The starting design was a 124-residue nanobody directed at a YozE SAM-like domain-containing protein from Amnibacterium. It sat with CDR2 against a largely helical face of the target and CDR3 along the adjoining loops. All structures and binding changes here were computed, not measured.

Target sequence: MATLTFPEWLSEQQDRGDEVAAFAKEVAHLTDFPESGGKAIYDGYFETALPALRTVFERAWEEFAAHPEPSAS

Starting nanobody: QVQLVESGGGLVQAGDSLTLSCAASGRTISDFYMGWFRQHPGKEREFVASISPTGAFTYYADSVKGRFTISRDDVKNMVYLQMNSLKPEDTAVYYCAAQGGSILTVEVENYQYWGQGTQVTVSS

The predicted pose of the binder on its target:
Amino acid sequence: MATLTFPEWLSEQQDRGDEVAAFAKEVAHLTDFPESGGKAIYDGYFETALPALRTVFERAWEEFAAHPEPSAS
Amino acid sequence: QVQLVESGGGLVQAGDSLTLSCAASGRTISDFYMGWFRQHPGKEREFVASISPTGAFTYYADSVKGRFTISRDDVKNMVYLQMNSLKPEDTAVYYCAAQGGSILTVEVENYQYWGQGTQVTVSS
């Protein structure tokens, strides 16, 4: 089965009406956002981020980690 | 290259309101985290407020929370700081700053572009 990276999964969340969608739109403005990796890579990226962004990142990551993988076609 | 120019500073009485403006030129600010910092006499610059590129995320220093509001107008390429209920301890030079391409921090050294500053003086 194909595995989405965190940025790929995030890009699919932009049309929700919640703070994860707002976060996904903000990530699209970042030129240095890691293209793939485990949570530790993103924990490092957000280490110095604003507290509100870190909080939403944690929620988004939790949803990503629990999200069913798309089926390979 | 982004150039930032602050305006709207001045002398006011405690309890008054002021709106600071930051005019950007050279590039649009639509991809930038924008922030306001201030520097009290003899002190280092300190973080005041920031706003994300979409405007969805704002953050304020505890000392100004509830009194100051940051906003942006990407069509006019402007950033604003509405300052209400001003106190003498808000007296400082206020700087507009911009950071692009990376996640926003409150650290001075992570902002790439700075204005010249505008003086705000609040008398009791």

In the binder's CDR2, Ser52 and Thr54 hydrogen-bonded to target Glu26, Phe57 lay across target Ala22, Phe23, Glu26, Leu53 and Val56, and Tyr59 rested on target Leu50 and Pro51. In CDR3, Gly101 paired with the backbone of target Thr31 and Asp32, while Ile103 nestled against target Tyr45, Phe46, Ala49 and Leu53. CDR1 supplied a hydrogen bond from Asp31 to target His29.

Residues are numbered sequentially along each chain, and every edit was to the binder. Each mutant was built on and compared with the parent sequence, meaning the best design up to that point.

## Mutant 1: position 54

With arginine in place of Thr54, the model indicated impaired binding. Threonine had held target Glu26 through both backbone and side chain, whereas arginine could not be placed reliably. Its charge might seem to suit a glutamate, but it may have been too long for this CDR2 turn. The edit was dropped.

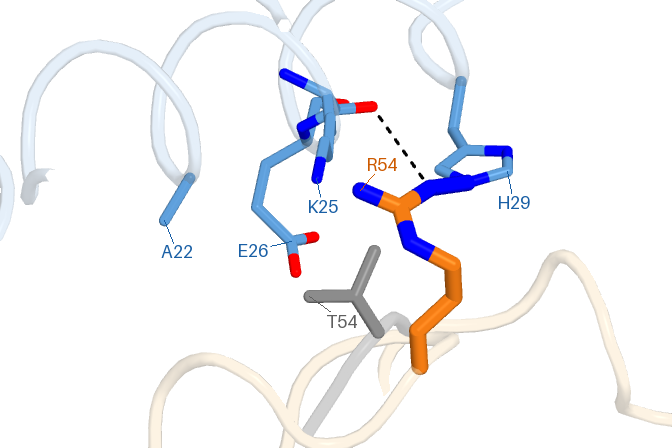
Arginine (orange) in place of Thr54 (gray), with target Ala22, Lys25, Glu26 and His29 in blue. Here and below, any dashes link polar atoms that lie close in one sampled model; only those that persist from model to model count as bonds in the text.

## Mutant 2: position 30

Threonine in place of Ser30 left the nanobody about as good a predicted binder. Either residue only grazed target His29 from CDR1, so the added methyl group probably had little to engage. The parent sequence kept serine.

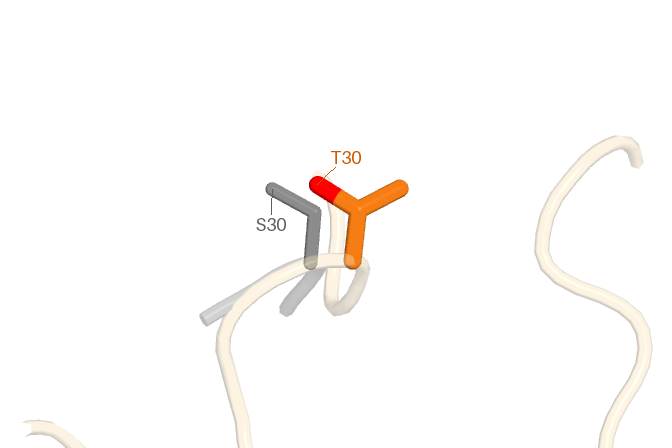
Threonine in place of Ser30, with no target residue near enough to show.

## Mutant 3: positions 59 and 105

With methionine in place of Tyr59 and histidine in place of Thr105, computed affinity was roughly maintained. Methionine covered target Leu50 and Pro51 as tyrosine had, a reasonable exchange on a nonpolar surface. Histidine hydrogen-bonded to target Thr48, which threonine had simply leaned against. Neither edit was carried forward.

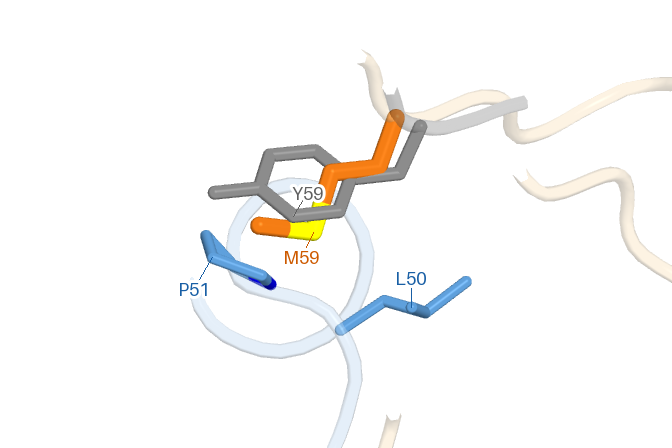
Methionine in place of Tyr59, beside target Leu50 and Pro51.

## Mutant 4: position 104

Glycine in place of Leu104 was predicted to leave the nanobody better able to bind. The leucine side chain had rested on target Leu50, while glycine formed a backbone-to-backbone hydrogen bond with it. Binder Tyr33 and Ser50 also came into contact with that target leucine. Removing bulk from CDR3 apparently let the surfaces settle closer together. This mutant became the parent sequence.

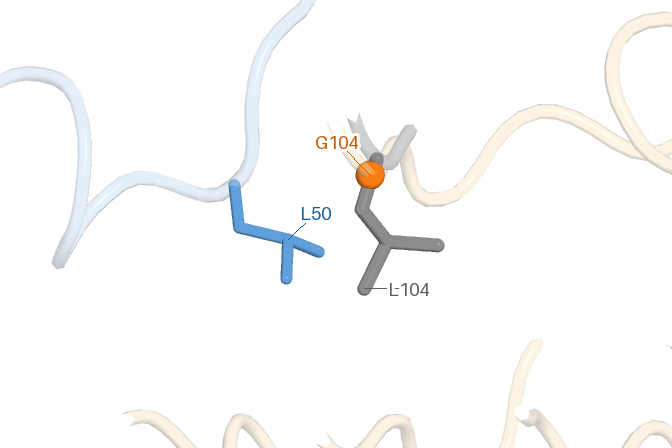
Glycine in place of Leu104, beside target Leu50.

## Mutant 5: position 54

For asparagine in place of Thr54, the computed verdict was a loss. Asparagine made the same kinds of contact with target Glu26 as threonine, hydrogen bonds included, so the contacts did not explain the decline. Threonine stayed in the parent sequence.

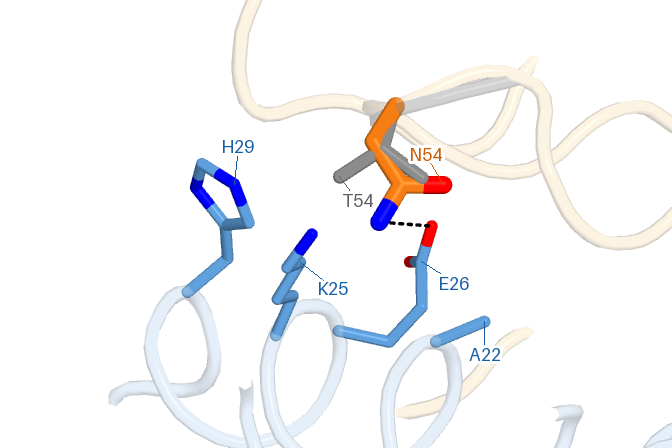
Asparagine in place of Thr54, near target Ala22, Lys25, Glu26 and His29.

## Mutant 6: positions 59 and 101

Modeling suggested that, with alanine in place of Tyr59 and leucine in place of Gly101, the binder lost affinity. Alanine scarcely reached target Leu50 and gave up Pro51. Leucine kept glycine's backbone bonds to target Thr31 and added packing there. Elsewhere, binder Ser50 came away from target Leu50, and binder Ser52 no longer pressed against target Glu26. Uncovering the nonpolar patch was a plausible cost, but the edits were not separated. Both were discarded.

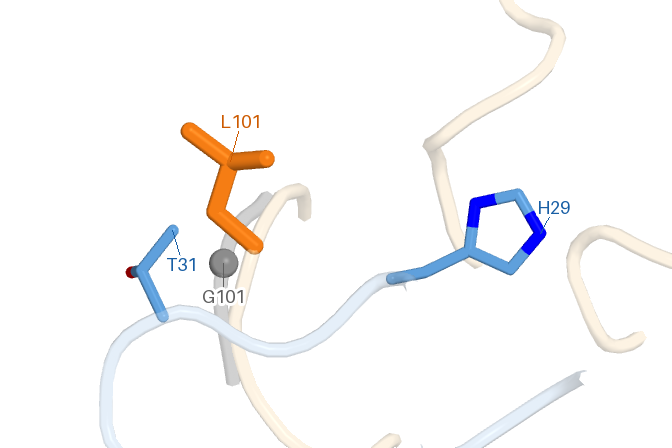
Leucine in place of Gly101, near target His29 and Thr31.

## Mutant 7: positions 59 and 101

For glutamate in place of Tyr59 with valine in place of Gly101, the model reported impaired binding. Glutamate still touched target Leu50 and Pro51, and valine lay against target Thr31 with the backbone bonds intact. A charge on a nonpolar patch, or a branched residue restricting CDR3, could each have been responsible. Neither edit was kept.

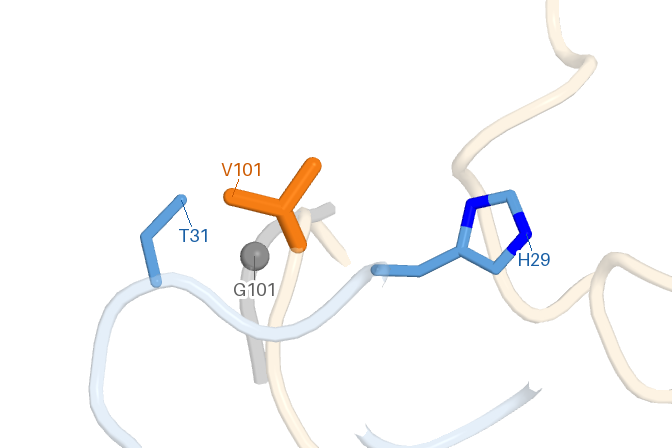
Valine in place of Gly101, near target His29 and Thr31.

## Mutant 8: positions 33 and 59

Glycine in place of Tyr33 and aspartate in place of Tyr59 left a weaker predicted binder. The CDR1 tyrosine had covered target Leu50 and Leu53, but glycine made no lasting contact. Aspartate kept target Leu50 and lost Pro51. Binder Ile103 let go of target Tyr45 and binder Ser52 lost its packing against target Glu26, although binder Thr105 gained a hydrogen bond to the backbone of target Thr48. Removing both rings probably left the target's leucines poorly covered. The parent sequence stood.

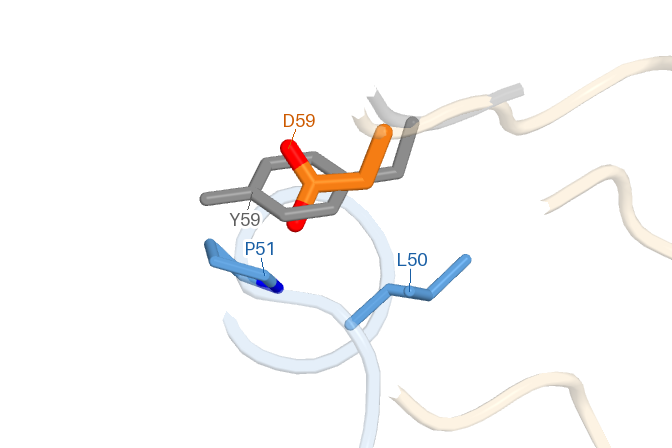
Aspartate in place of Tyr59, beside target Leu50 and Pro51.

## Mutant 9: position 33

With phenylalanine in place of Tyr33, predicted affinity increased. The ring met target Leu50 and Leu53 as before, and binder Ile103 lost a contact with target Leu30, so the contacts alone did not account for the gain. A ring without a hydroxyl may simply have been easier to bury against leucines. Phe33 joined Gly104 in the parent sequence.

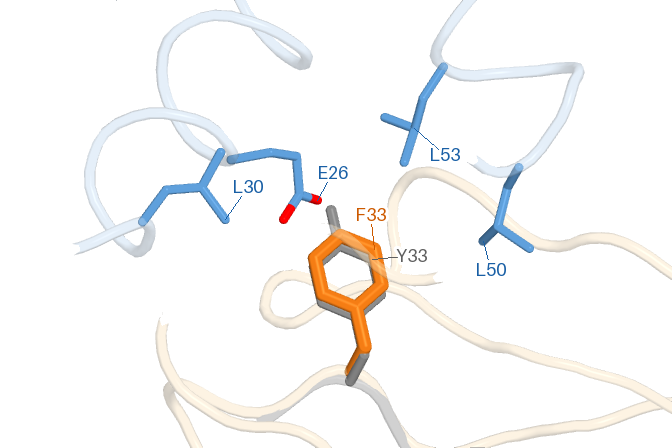
Phenylalanine in place of Tyr33, among target Glu26, Leu30, Leu50 and Leu53.

## Mutant 10: position 57

Tyrosine in place of Phe57 was predicted to leave the nanobody less able to bind. The ring kept target Glu26, Leu53 and Val56 and picked up Ala52, but lost Ala22 and Phe23. Binder Ser52 also stopped packing against target Glu26. The hydroxyl seemingly shifted the ring out of a mostly nonpolar seat. Phenylalanine was retained.

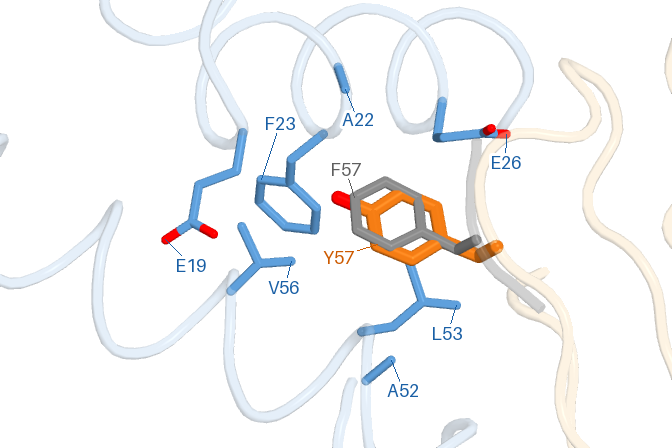
Tyrosine in place of Phe57, among target Ala22, Phe23, Glu26, Ala52, Leu53 and Val56.

## Mutant 11: position 57

For arginine in place of Phe57, the computed verdict was a large loss. Phenylalanine had bridged the target helices bearing Phe23 and Leu53, whereas arginine's position was uncertain. As with tyrosine, the likely problem was polarity in a hydrophobic site, here made worse by a full charge. The edit was rejected.

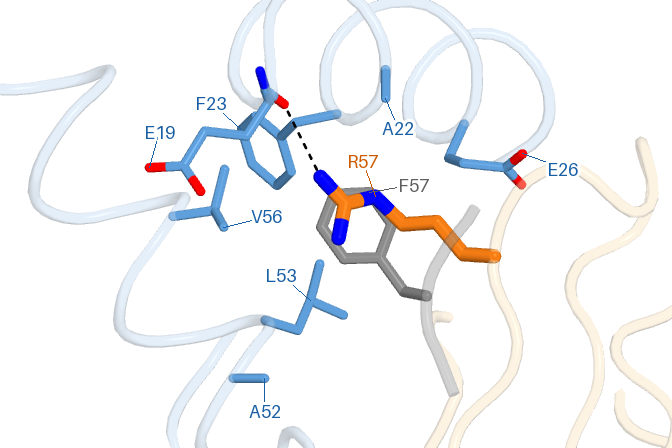
Arginine in place of Phe57, among target Glu19, Ala22, Phe23, Glu26, Leu53 and Val56.

## Mutant 12: positions 54 and 56

Modeling suggested that glycine in place of Thr54 and asparagine in place of Ala56 cost the binder affinity. Glycine kept the backbone bond to target Glu26 but lost threonine's side-chain bond and its packing against target Lys25 and Glu26. Asparagine settled on target Ala22 and Glu26, which alanine had only brushed, and hydrogen-bonded to the glutamate, as did the backbone of binder Gly55. These additions perhaps failed to offset a more flexible turn. Neither edit went forward.

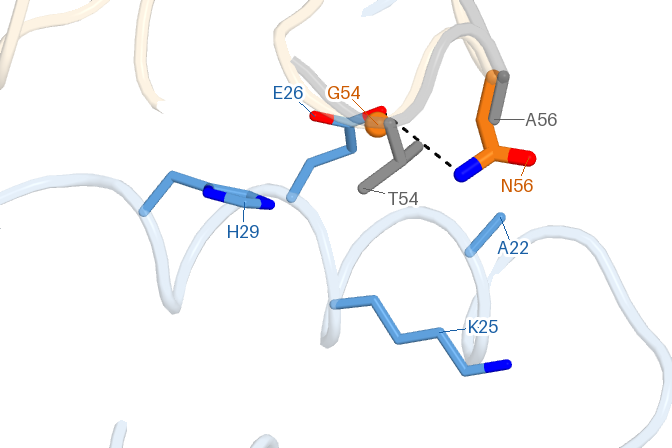
Glycine in place of Thr54 and asparagine in place of Ala56, near target Ala22, Lys25, Glu26 and His29.

## Mutant 13: positions 31 and 104

With serine in place of Asp31 and tyrosine in place of Gly104, the model indicated severely impaired binding. Aspartate had hydrogen-bonded to target His29, and glycine to the backbone of target Leu50. Neither replacement could be located with confidence. Crowding at binder position 104 would fit the earlier gain from removing leucine, though loss of the aspartate may also have mattered. Both edits were dropped.

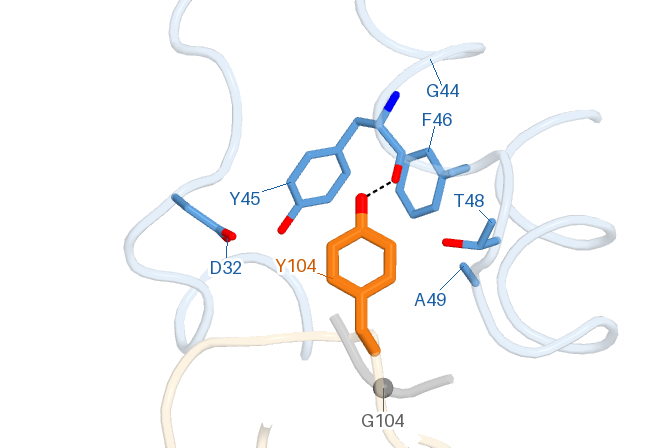
Tyrosine in place of Gly104, near target Asp32, Tyr45, Phe46, Thr48 and Ala49.

## Mutant 14: position 55

Proline in place of Gly55 left the nanobody a weaker binder in the model. Both residues only skimmed target Glu26. Farther away, binder Phe47, Ile103 and Glu107 gained contacts with target Leu50, Leu30 and Thr48, respectively, while binder Gly101 lost a backbone bond to target Asp32. Proline's rigid backbone may have strained the turn and altered the overall fit. Glycine stayed.

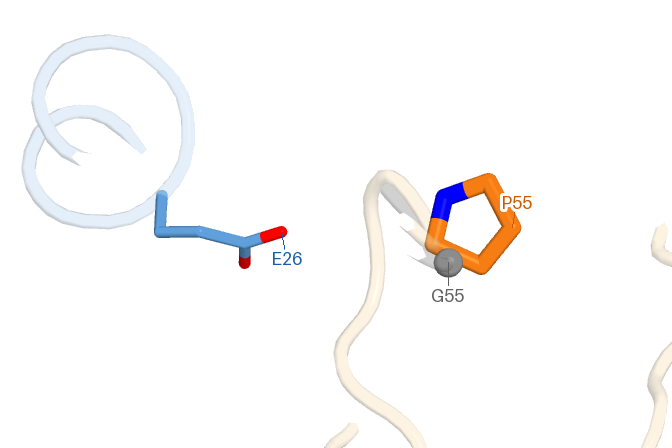
Proline in place of Gly55, beside target Glu26.

## Mutant 15: position 59

With histidine in place of Tyr59, modeled affinity was about the same. The smaller ring kept target Pro51 but no longer covered Leu50, suggesting some tolerance at this position. The parent sequence was unchanged.

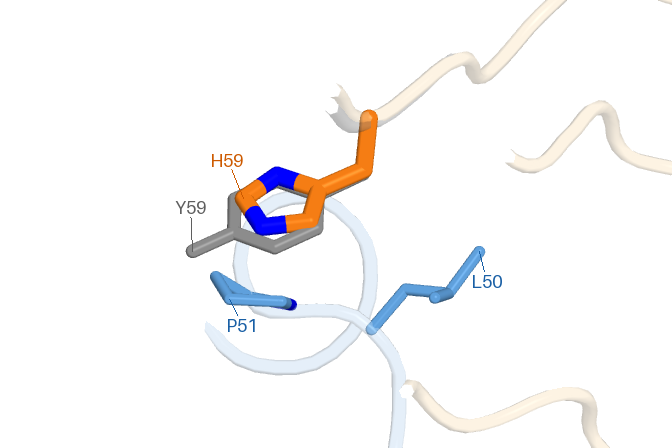
Histidine in place of Tyr59, beside target Leu50 and Pro51.

## Mutant 16: position 105

Isoleucine in place of Thr105 was predicted to leave the nanobody far less able to bind. Both residues lay against target Thr48, so the contacts offered no explanation. Since histidine had been tolerated in a paired edit, this CDR3 position may prefer a polar side chain. Threonine was kept.

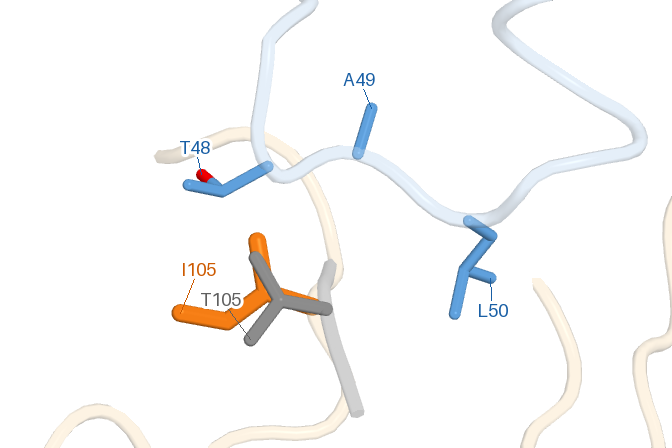
Isoleucine in place of Thr105, near target Thr48, Ala49 and Leu50.

## Mutant 17: positions 50 and 56

For alanine in place of Ser50 with proline in place of Ala56, the computed verdict was a loss. Alanine still met target Leu50, and proline remained at the fringe of target Ala22 and Glu26. Binder Ile103 gained target Leu30, but binder Thr54 lost target Lys25 and binder Gly101 lost its backbone bond to target Asp32. Proline may again have distorted CDR2, although its effect was not isolated. Neither edit was adopted.

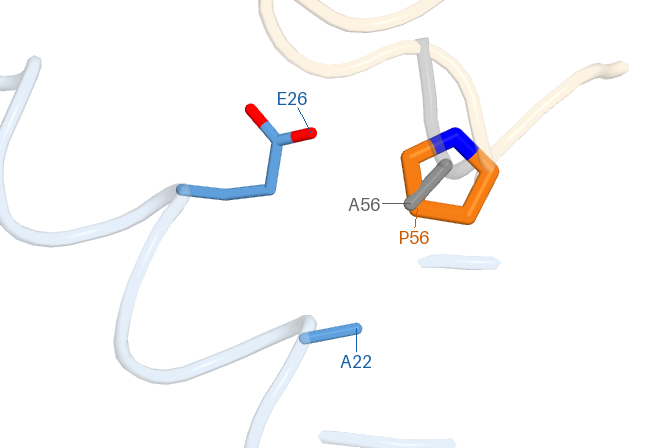
Proline in place of Ala56, near target Ala22 and Glu26.

## Mutant 18: positions 54 and 59

Modeling suggested that, with asparagine in place of Thr54 and tryptophan in place of Tyr59, the binder gained affinity. The larger ring covered target Leu50 and Pro51 and extended to Ala52. Asparagine kept the backbone bond and packing with target Glu26, left Lys25, and moved its side-chain hydrogen bond from Glu26 to His29. Binder Gly55 and Ala56 added backbone bonds to target Glu26, with the alanine also resting against it, while binder Gly101 lost its bond to target Asp32.

Asparagine alone had fared worse in an earlier parent sequence, which pointed to tryptophan or to the combination, but tryptophan was never tried alone. Both edits were carried forward.

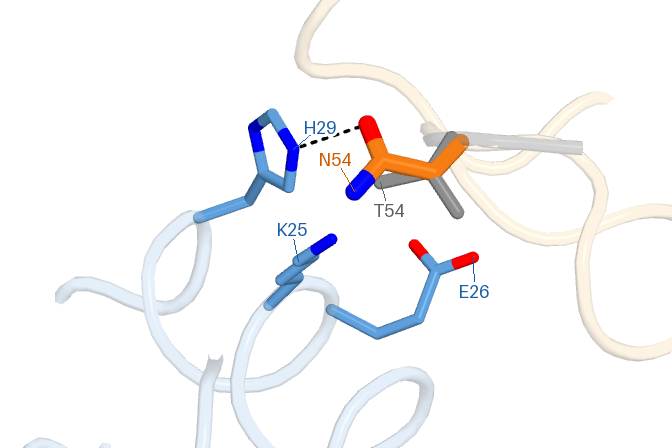
Asparagine in place of Thr54, near target Lys25, Glu26 and His29.

## The final design and what the target favored

Mutant 18 was the best design overall, carrying Phe33, Asn54, Trp59 and Gly104. Its predicted binding was far better than that of the starting design, although the modeled interface was only moderately confident.

Final nanobody: QVQLVESGGGLVQAGDSLTLSCAASGRTISDFFMGWFRQHPGKEREFVASISPNGAFTWYADSVKGRFTISRDDVKNMVYLQMNSLKPEDTAVYYCAAQGGSIGTVEVENYQYWGQGTQVTVSS

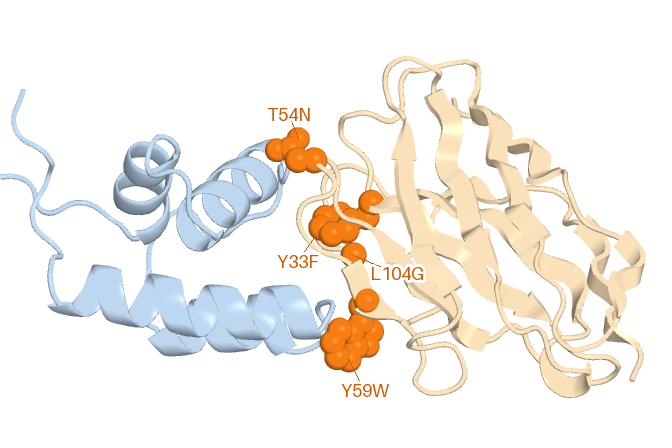
The final complex, with the target in pale blue, the binder in pale orange and side chains that differ from the start as orange spheres.

The predictions favored aromatic cover for the target's nonpolar surface. Binder Phe57 spanned target Ala22, Phe23, Leu53 and Val56, binder Phe33 met target Leu50 and Leu53, and binder Trp59 lay over target Leu50 through Ala52. Phenylalanine did better than tyrosine at both 33 and 57, while position 59 was more accommodating.

They also favored close backbone contact. Binder Gly104 bonded to target Leu50, binder Gly101 to target Thr31, and the CDR2 turn at 54 to 56 to target Glu26. A compact polar residue suited binder position 54, with asparagine succeeding only alongside Trp59. Binder Asp31, Ser52 and Ile103 held target His29, Glu26 and the Tyr45 region in both starting and final designs, though none was tested individually.

On the binder, the predictions argued against arginine at 54 or 57, proline at 55, bulk at 104 and isoleucine at 105. More tentatively, because the evidence came from paired edits, they disfavored glycine at 33 or 54, proline at 56, small or acidic residues at 59, and branched side chains at 101.